The target is a DUF2753 family protein from Vibrio parahaemolyticus.

Target sequence: MISEWEKHTLLADTALQLDDPVRSILHYQQALSLSEDISECVEIEADERLLISVISCHNLAQFWRWAGDTEYELKYLQLASEKVLTLIPQCPNQNCASFIDSIGWCTKTP

Starting minibinder: MSKLEKIKKFLERVIDYEDKKDGISIIKRFLEALGKINDKKAALLLAKLYIAFEDGDKEKKKEYKDKFIEYIESSDDEYFDVFEDIIQ

Predicted structure:
């Protein structure tokens, strides 16, 4: 499941570099769909499931930035932010600072 | 009936499908078929239509269906040939 997500993510990145938006969007959308399936897979660690979901949203935001479409870029940036914000209430056994650092790493941490 | 009119009427039916999975599957097939043509504008219009199906946004379904049809209307029969297997 994760290796399939990685495959589609790499195929989409490659297609974008080759100026092939059809293949790029098809693979990014498949990667996003897989990230939703992965988010339901309890055998995968929660921070890894979240990271994959946030990356998938960020990759679609990047696609729409490449396309010059600010509205759709913002749509997926907002979706990624929503996923990060829903994590904090579900941190039951420790200070959520380490969770925030992990997700911040995906969105803008130096 | 012209090939363009066949595509238009087919998409008018598809945007009214109650089951969004059926509509999403068909638009994905349109996108895949479009991969035979190097046309970024057509690809971006279909990508937005696909997202409208994912979101269940009836206004954007109609908007991007109309814009896509208008865009290919000025084109060769090339688009119609690649969509032929999908529409019947």

All structures and binding outcomes here are model predictions, and experiments might show something different.

The first candidate carries Ile51Met and Glu54Ser in the binder's third helix, and it ranks far lower than the parent sequence, which is the best design so far. Ile51 rests against the target's Trp64, Tyr72 and Tyr76. Methionine keeps these partners and also reaches the target's Ile25, Gln29 and Leu60, while Ser54 forms a hydrogen bond to Gln29, which Glu54 only grazes. However, the binder's Leu44 comes away from Trp64. The added contacts bring no net gain, and neither replacement can be blamed individually.

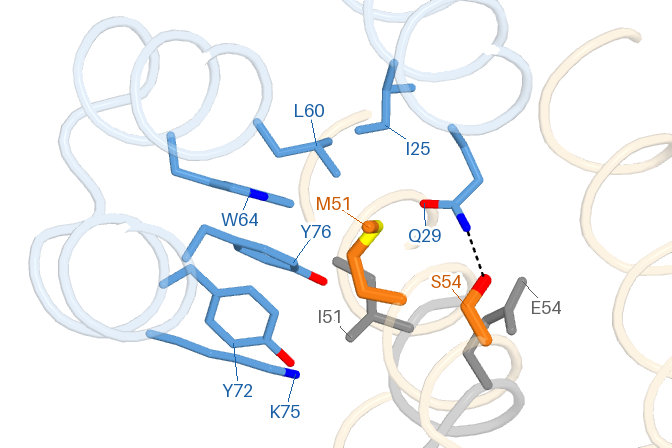
Ile51Met and Glu54Ser near the target's Gln29, Trp64, Tyr72 and Tyr76, with old side chains in gray, new ones in orange and target residues in blue. The close-ups each come from a single predicted structure, whose polar contacts are dashed; the text counts only contacts that most of the models share.

Lys48Tyr with Ile51Val ranks far lower. Lys48, also in the third helix, lies along the target's Trp64 and Tyr72 and forms a salt bridge with its Asp69. Tyrosine keeps the packing but offers Asp69 only a neutral hydrogen bond. The smaller Val51 touches the target's Tyr72 and Lys75, giving up Trp64 and Tyr76, and the binder's Lys60 loses a salt bridge to the target's Glu71. Lost charge pairing and thinner packing could both contribute.

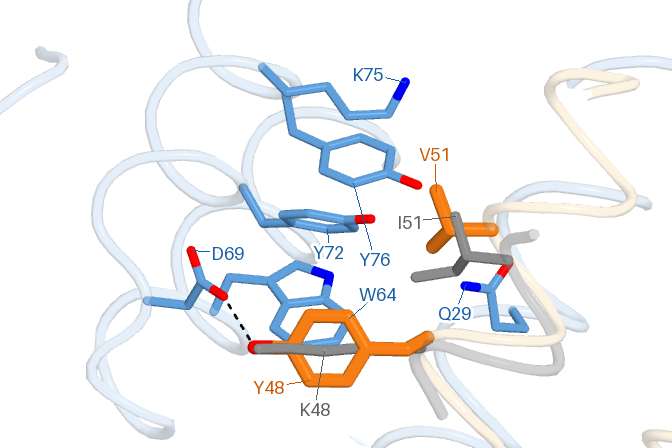
Ile51Val and Lys48Tyr beside the target's Trp64, Asp69, Tyr72 and Tyr76.

On its own, Ile51Glu ranks lower than the parent sequence. Glutamate still meets the target's Trp64, Tyr72 and Tyr76, and it makes hydrogen bonds to Gln29, Trp64 and Tyr76. Shedding water from a charged group among aromatic rings probably costs more than those bonds return.

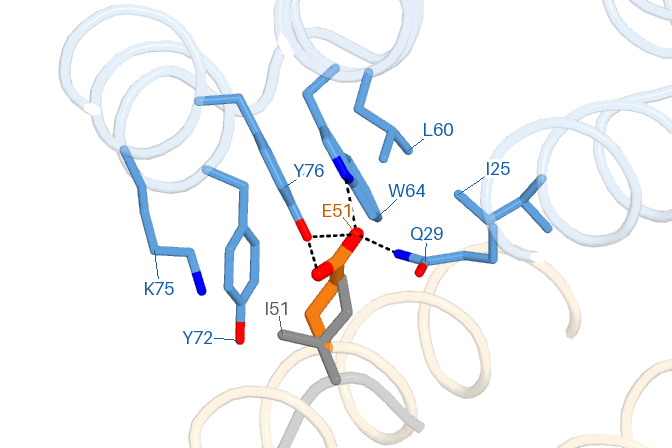
Ile51Glu among the target's Gln29, Trp64, Tyr72 and Tyr76.

The candidate with Ala47Phe ranks far lower. Ala47, in the third helix, fits against the target's Ile25 and Trp64. The phenyl ring extends to the target's Val22 and Leu26 as well, but the binder's Leu31 loses its contact with Leu26. This suggests a tight space in which a large side chain displaces its neighbors.

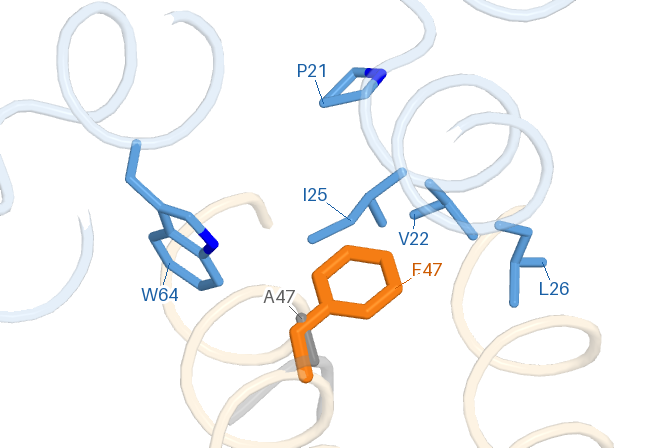
Ala47Phe next to the target's Val22, Ile25, Leu26 and Trp64.

Pairing Lys40Leu with Lys48Ile gives a candidate that ranks far lower, and the model cannot place it on the target with confidence. In the parent sequence, these third-helix lysines form salt bridges with the target's loop residues Asp19 and Asp69, respectively. Hydrocarbon side chains cannot do that, which may explain the drop, though there is no reliable structure to confirm it.

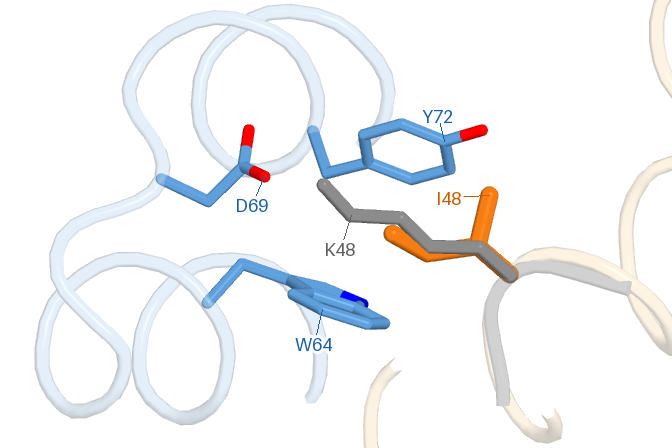
Lys48Ile laid onto the earlier design's pose, with the target's Trp64, Asp69 and Tyr72.

With Asp55Glu, the design ranks higher. Both acids form a salt bridge from the third helix to the target's Lys75. Nearby, the binder's Ile51 gains contact with the target's Gln29 and loses it with Tyr76. Glutamate is longer and generally suits a helix better than aspartate, so the benefit may come from reach or helix stability. This candidate becomes the parent sequence.

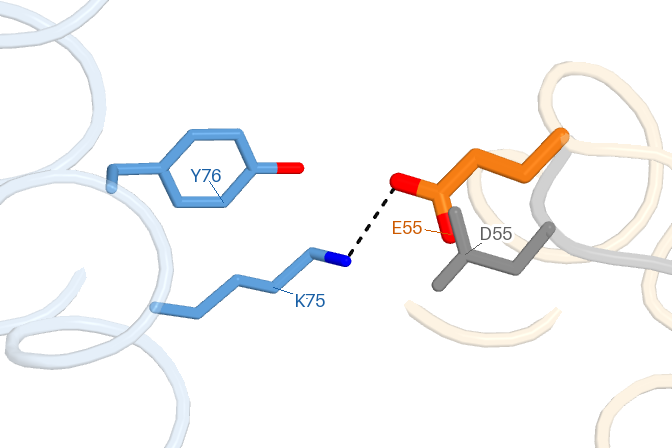
Asp55Glu beside the target's Lys75 and Tyr76.

Leu34Val together with Tyr64Phe ranks higher than the new parent sequence. In the binder's second helix, Leu34 only brushes the target's Val22, and valine has no consistent target contact. In the fourth helix, the binder's Tyr64 hardly meets the target's Tyr72, whereas phenylalanine settles against it. That ring contact might help, but the gain cannot be assigned to either replacement. Both are carried forward with Glu55.

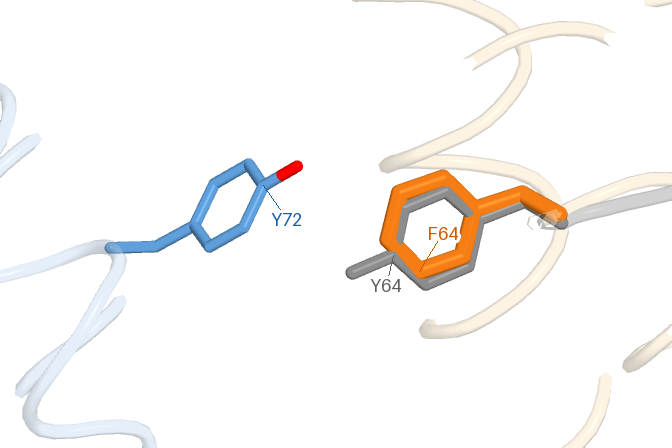
The binder's Tyr64Phe replacement beside the target's Tyr72.

Asp19Ser, in a loop of the binder, leaves the ranking about the same. Neither side chain makes lasting contact with the target, so there is little at the interface for this replacement to alter. The parent sequence keeps its aspartate.

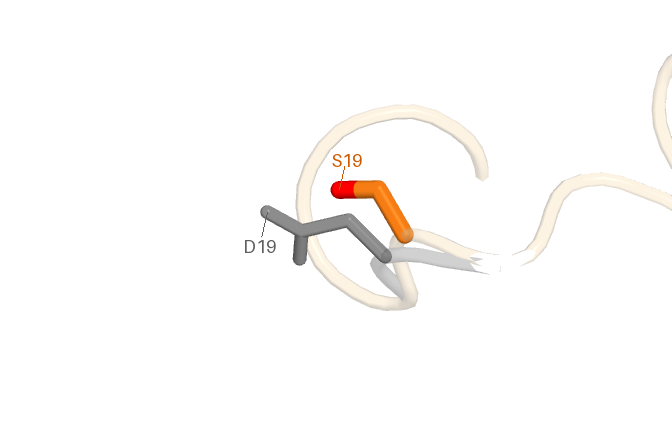
The binder's Asp19Ser replacement, with no target residue close enough to be drawn.

A candidate combining Leu44Glu and Ile51Thr ranks far lower. Leu44, in the third helix, covers the target's Phe63, Trp64 and Ala67, of which glutamate retains only Trp64. Ile51 in the current parent sequence touches the target's Gln29, Trp64, Tyr72 and Tyr76. Threonine keeps just the tyrosines, with a hydrogen bond to Tyr76. Contacts shift elsewhere too, bringing the binder's Glu54 near the like-charged target Glu36. Polar side chains seem a poor match for this largely nonpolar surface, although the two effects cannot be separated.

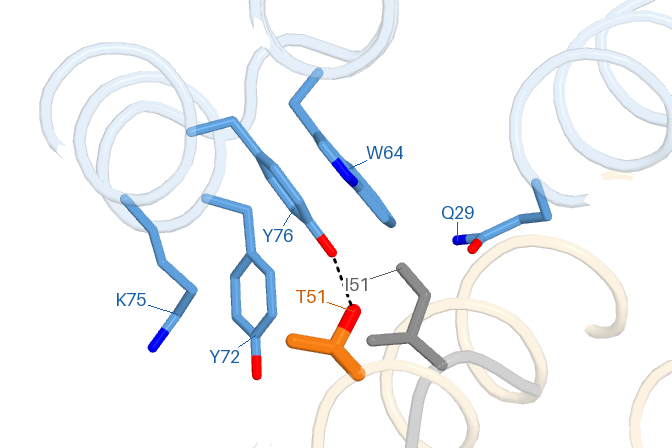
Ile51Thr with the target's Gln29, Trp64, Tyr72 and Tyr76.

When Lys40Trp and Ile51Tyr are made together, the result ranks far lower. Lys40 pairs with the target's Asp19 and leans on Pro21. Tryptophan gives up the salt bridge and spreads over the target's Pro21, Phe63, Trp66 and Ala67, while the binder's Leu44 loses Ala67. Tyr51 meets the target's Tyr72, Lys75 and Tyr76 but misses Gln29 and Trp64. The bulky rings appear to disturb the existing fit, and the lost charge may add to the cost.

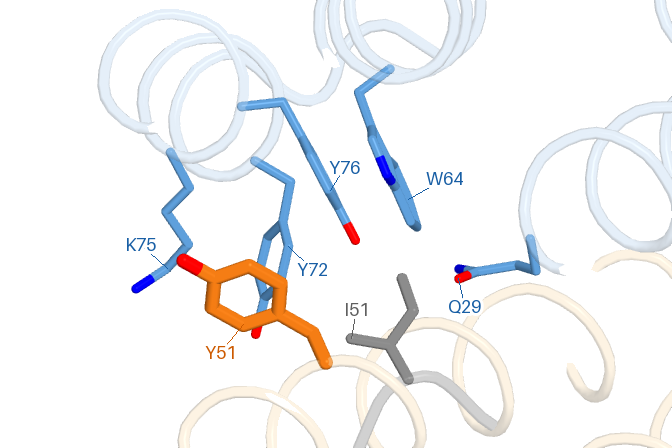
Ile51Tyr near the target's Trp64, Tyr72, Lys75 and Tyr76.

Lys48Leu plus Glu55Leu ranks far lower and yields no dependable bound arrangement. The original side chains form salt bridges with the target's Asp69 and Lys75, and leucine can replace neither interaction. The result resembles that of the earlier candidate with a purely nonpolar residue at binder position 48, though each includes a second replacement.

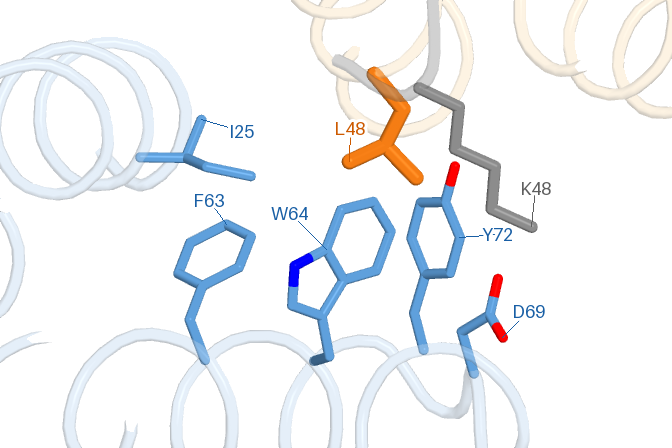
Lys48Leu with the target's Trp64, Asp69 and Tyr72.

The combination of Lys40Glu and Leu44Phe ranks lower. Glu40 cannot pair with the target's Asp19 and scarcely reaches Pro21. Phe44 keeps the target's Trp64 and Ala67 but exchanges Phe63 for Trp66. Either the reversed charge or the shifted packing could be responsible.

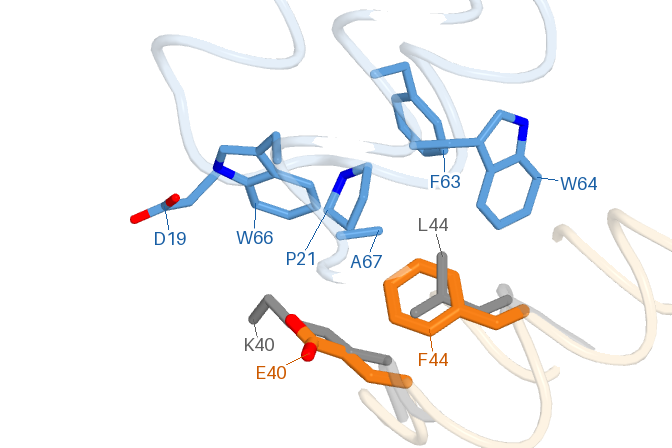
Leu44Phe and Lys40Glu near the target's Asp19, Pro21, Phe63, Trp64, Trp66 and Ala67.

Glu54Gly with Glu55Gln ranks about level with the parent sequence and is not kept. Glycine drops the faint contact of Glu54 with the target's Gln29, and glutamine only skims the target's Lys75. That salt bridge therefore looks dispensable, at least in this pairing. Glutamine shares glutamate's length and tolerance for helices, which fits the idea that Asp55Glu helps through something other than charge.

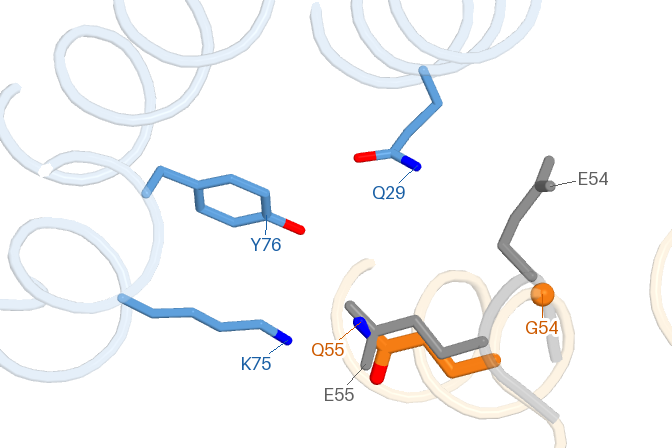
Glu55Gln and Glu54Gly beside the target's Gln29, Lys75 and Tyr76.

The ranking is also essentially unchanged by Phe64Gln in the binder. Glutamine loses most of the contact that phenylalanine makes with the target's Tyr72. The ring contact thus seems to matter little, leaving the earlier gain from Leu34Val and Tyr64Phe unexplained by contacts. Phe64 stays in the parent sequence.

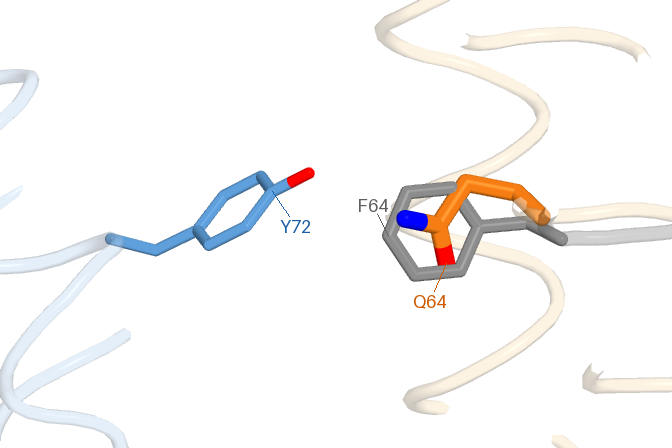
The binder's Phe64Gln replacement next to the target's Tyr72.

Lys48Ala alone ranks far lower, with no trustworthy placement on the target. Alanine has neither the long carbon chain that lies against the target's Trp64 and Tyr72 nor the charge that pairs with Asp69. This candidate isolates position 48 as important for predicted binding. The earlier tyrosine, isoleucine and leucine candidates all retain bulk there, which hints that bulk without charge is insufficient.

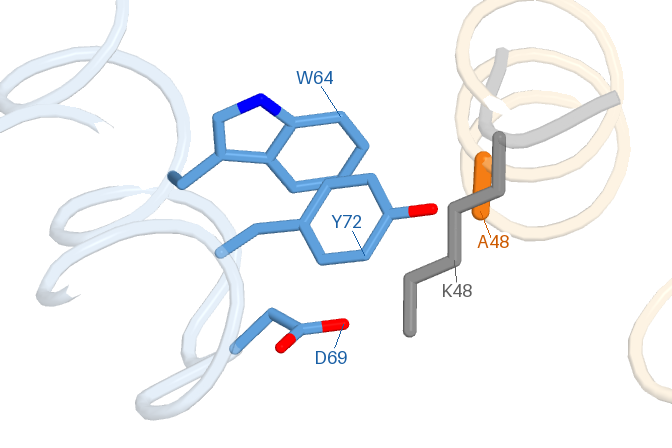
Lys48Ala with the target's Trp64, Asp69 and Tyr72.

The replacement Ala43Gly ranks lower. Alanine and glycine alike make only marginal contact with the target's Val22, so the contacts do not account for the difference. Glycine may loosen the third helix, which carries most of the binder's interface residues.

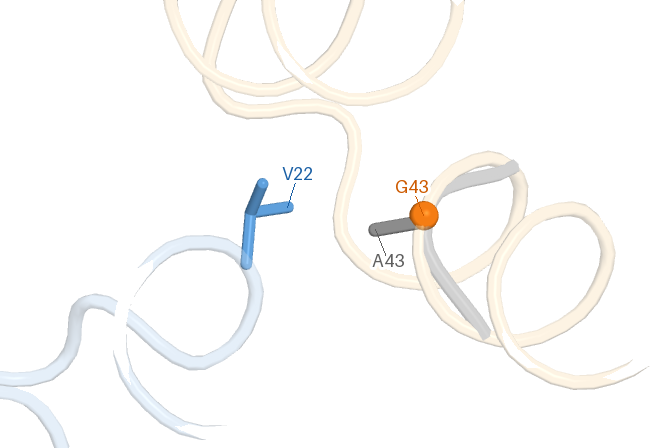
Ala43Gly near the target's Val22.

With Leu31Asn in the second helix, the candidate ranks far lower. Leucine nestles against the target's Val22 and Leu26, while asparagine hardly reaches either, and the binder's Tyr50 also loses Leu26. A shorter, polar side chain probably leaves this hydrophobic patch poorly covered.

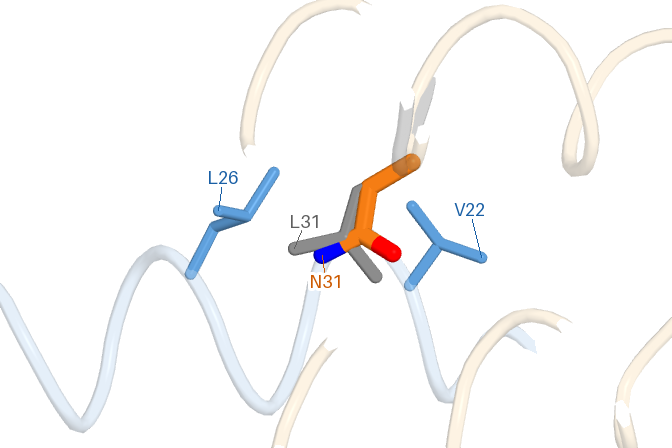
Leu31Asn facing the target's Val22 and Leu26.

Lys40Asp and Glu55Tyr together rank far lower. Asp40 still touches the target's Pro21 but places a negative charge near its Asp19. Tyr55 lies against the target's Lys75 without a salt bridge, and the binder's Tyr50 loses the target's Leu26. Since neutral glutamine is tolerated at position 55, repulsion at position 40 is a plausible cause, though the bulk of tyrosine may matter too.

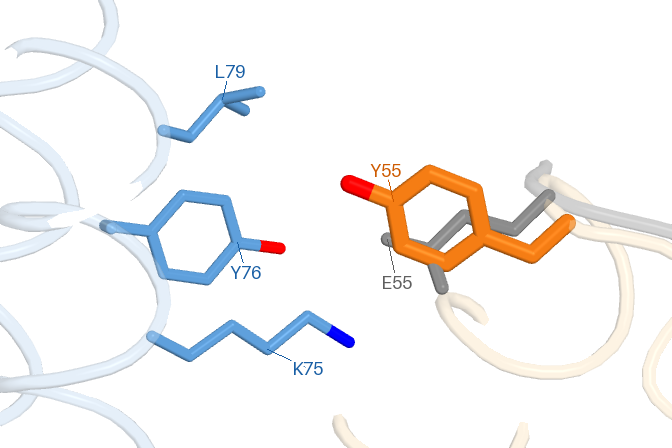
Glu55Tyr beside the target's Lys75, Tyr76 and Leu79.

A candidate with Glu32Asp and Lys48Arg ranks much the same as the parent sequence and is not adopted. Either acid at position 32, in the second helix, only grazes the target's Val22 and Leu26. Arginine reproduces both the packing of lysine against the target's Trp64 and Tyr72 and its salt bridge to Asp69. This supports the inference that position 48 needs a long, positively charged side chain.

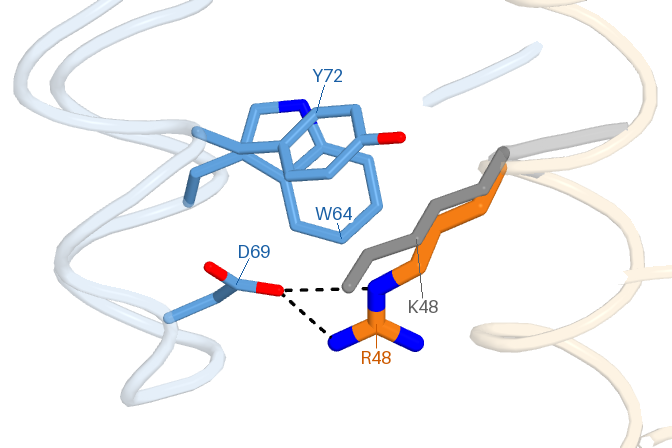
Lys48Arg with the target's Trp64, Asp69 and Tyr72.

The best design overall carries Leu34Val, Asp55Glu and Tyr64Phe. It ranks far higher than the starting minibinder, and its interface is predicted with confidence.

Final sequence: MSKLEKIKKFLERVIDYEDKKDGISIIKRFLEAVGKINDKKAALLLAKLYIAFEEGDKEKKKEFKDKFIEYIESSDDEYFDVFEDIIQ

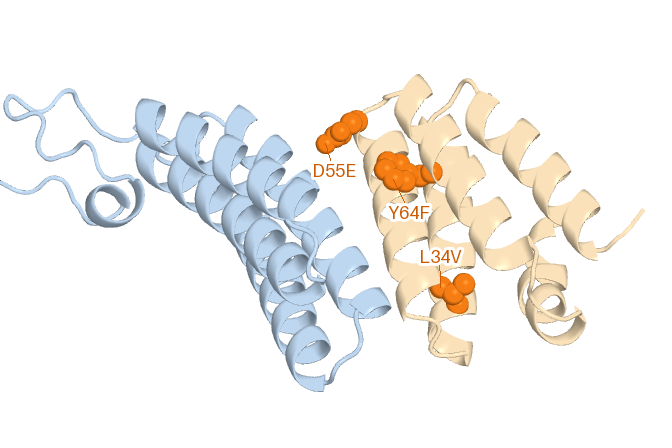
The whole final complex, with the target in pale blue, the binder in pale orange and the side chains that differ from the start as orange spheres.

Against this target, the predictions favor a binder whose third helix fits closely over the aromatic patch formed by the target's Trp64, Tyr72 and Tyr76. They prefer a branched hydrophobic residue such as isoleucine at binder position 51, a small alanine at 47, and leucine at 31 to cover the target's Val22 and Leu26. Leucine at 44, facing the target's Phe63, Trp64 and Ala67, also appears well suited, although it is only replaced in combinations.

Around that core, the predictions favor lysine or arginine at binder position 48 to span the aromatic rings and reach the target's Asp69. Lysine at 40, opposite the target's Asp19, is probably worth keeping, with the same caveat as for position 44. Glutamate is preferred to aspartate at 55, though its charge seems optional, and binder positions 19 and 64 tolerate the polar replacements tried. The predictions argue against polar residues at 31 or 51, a large ring at 47, glycine at 43, loss of the positive charge at 48 and, less certainly, an acid at 40. Extra contacts alone do not improve predicted binding when they come at the expense of the existing fit.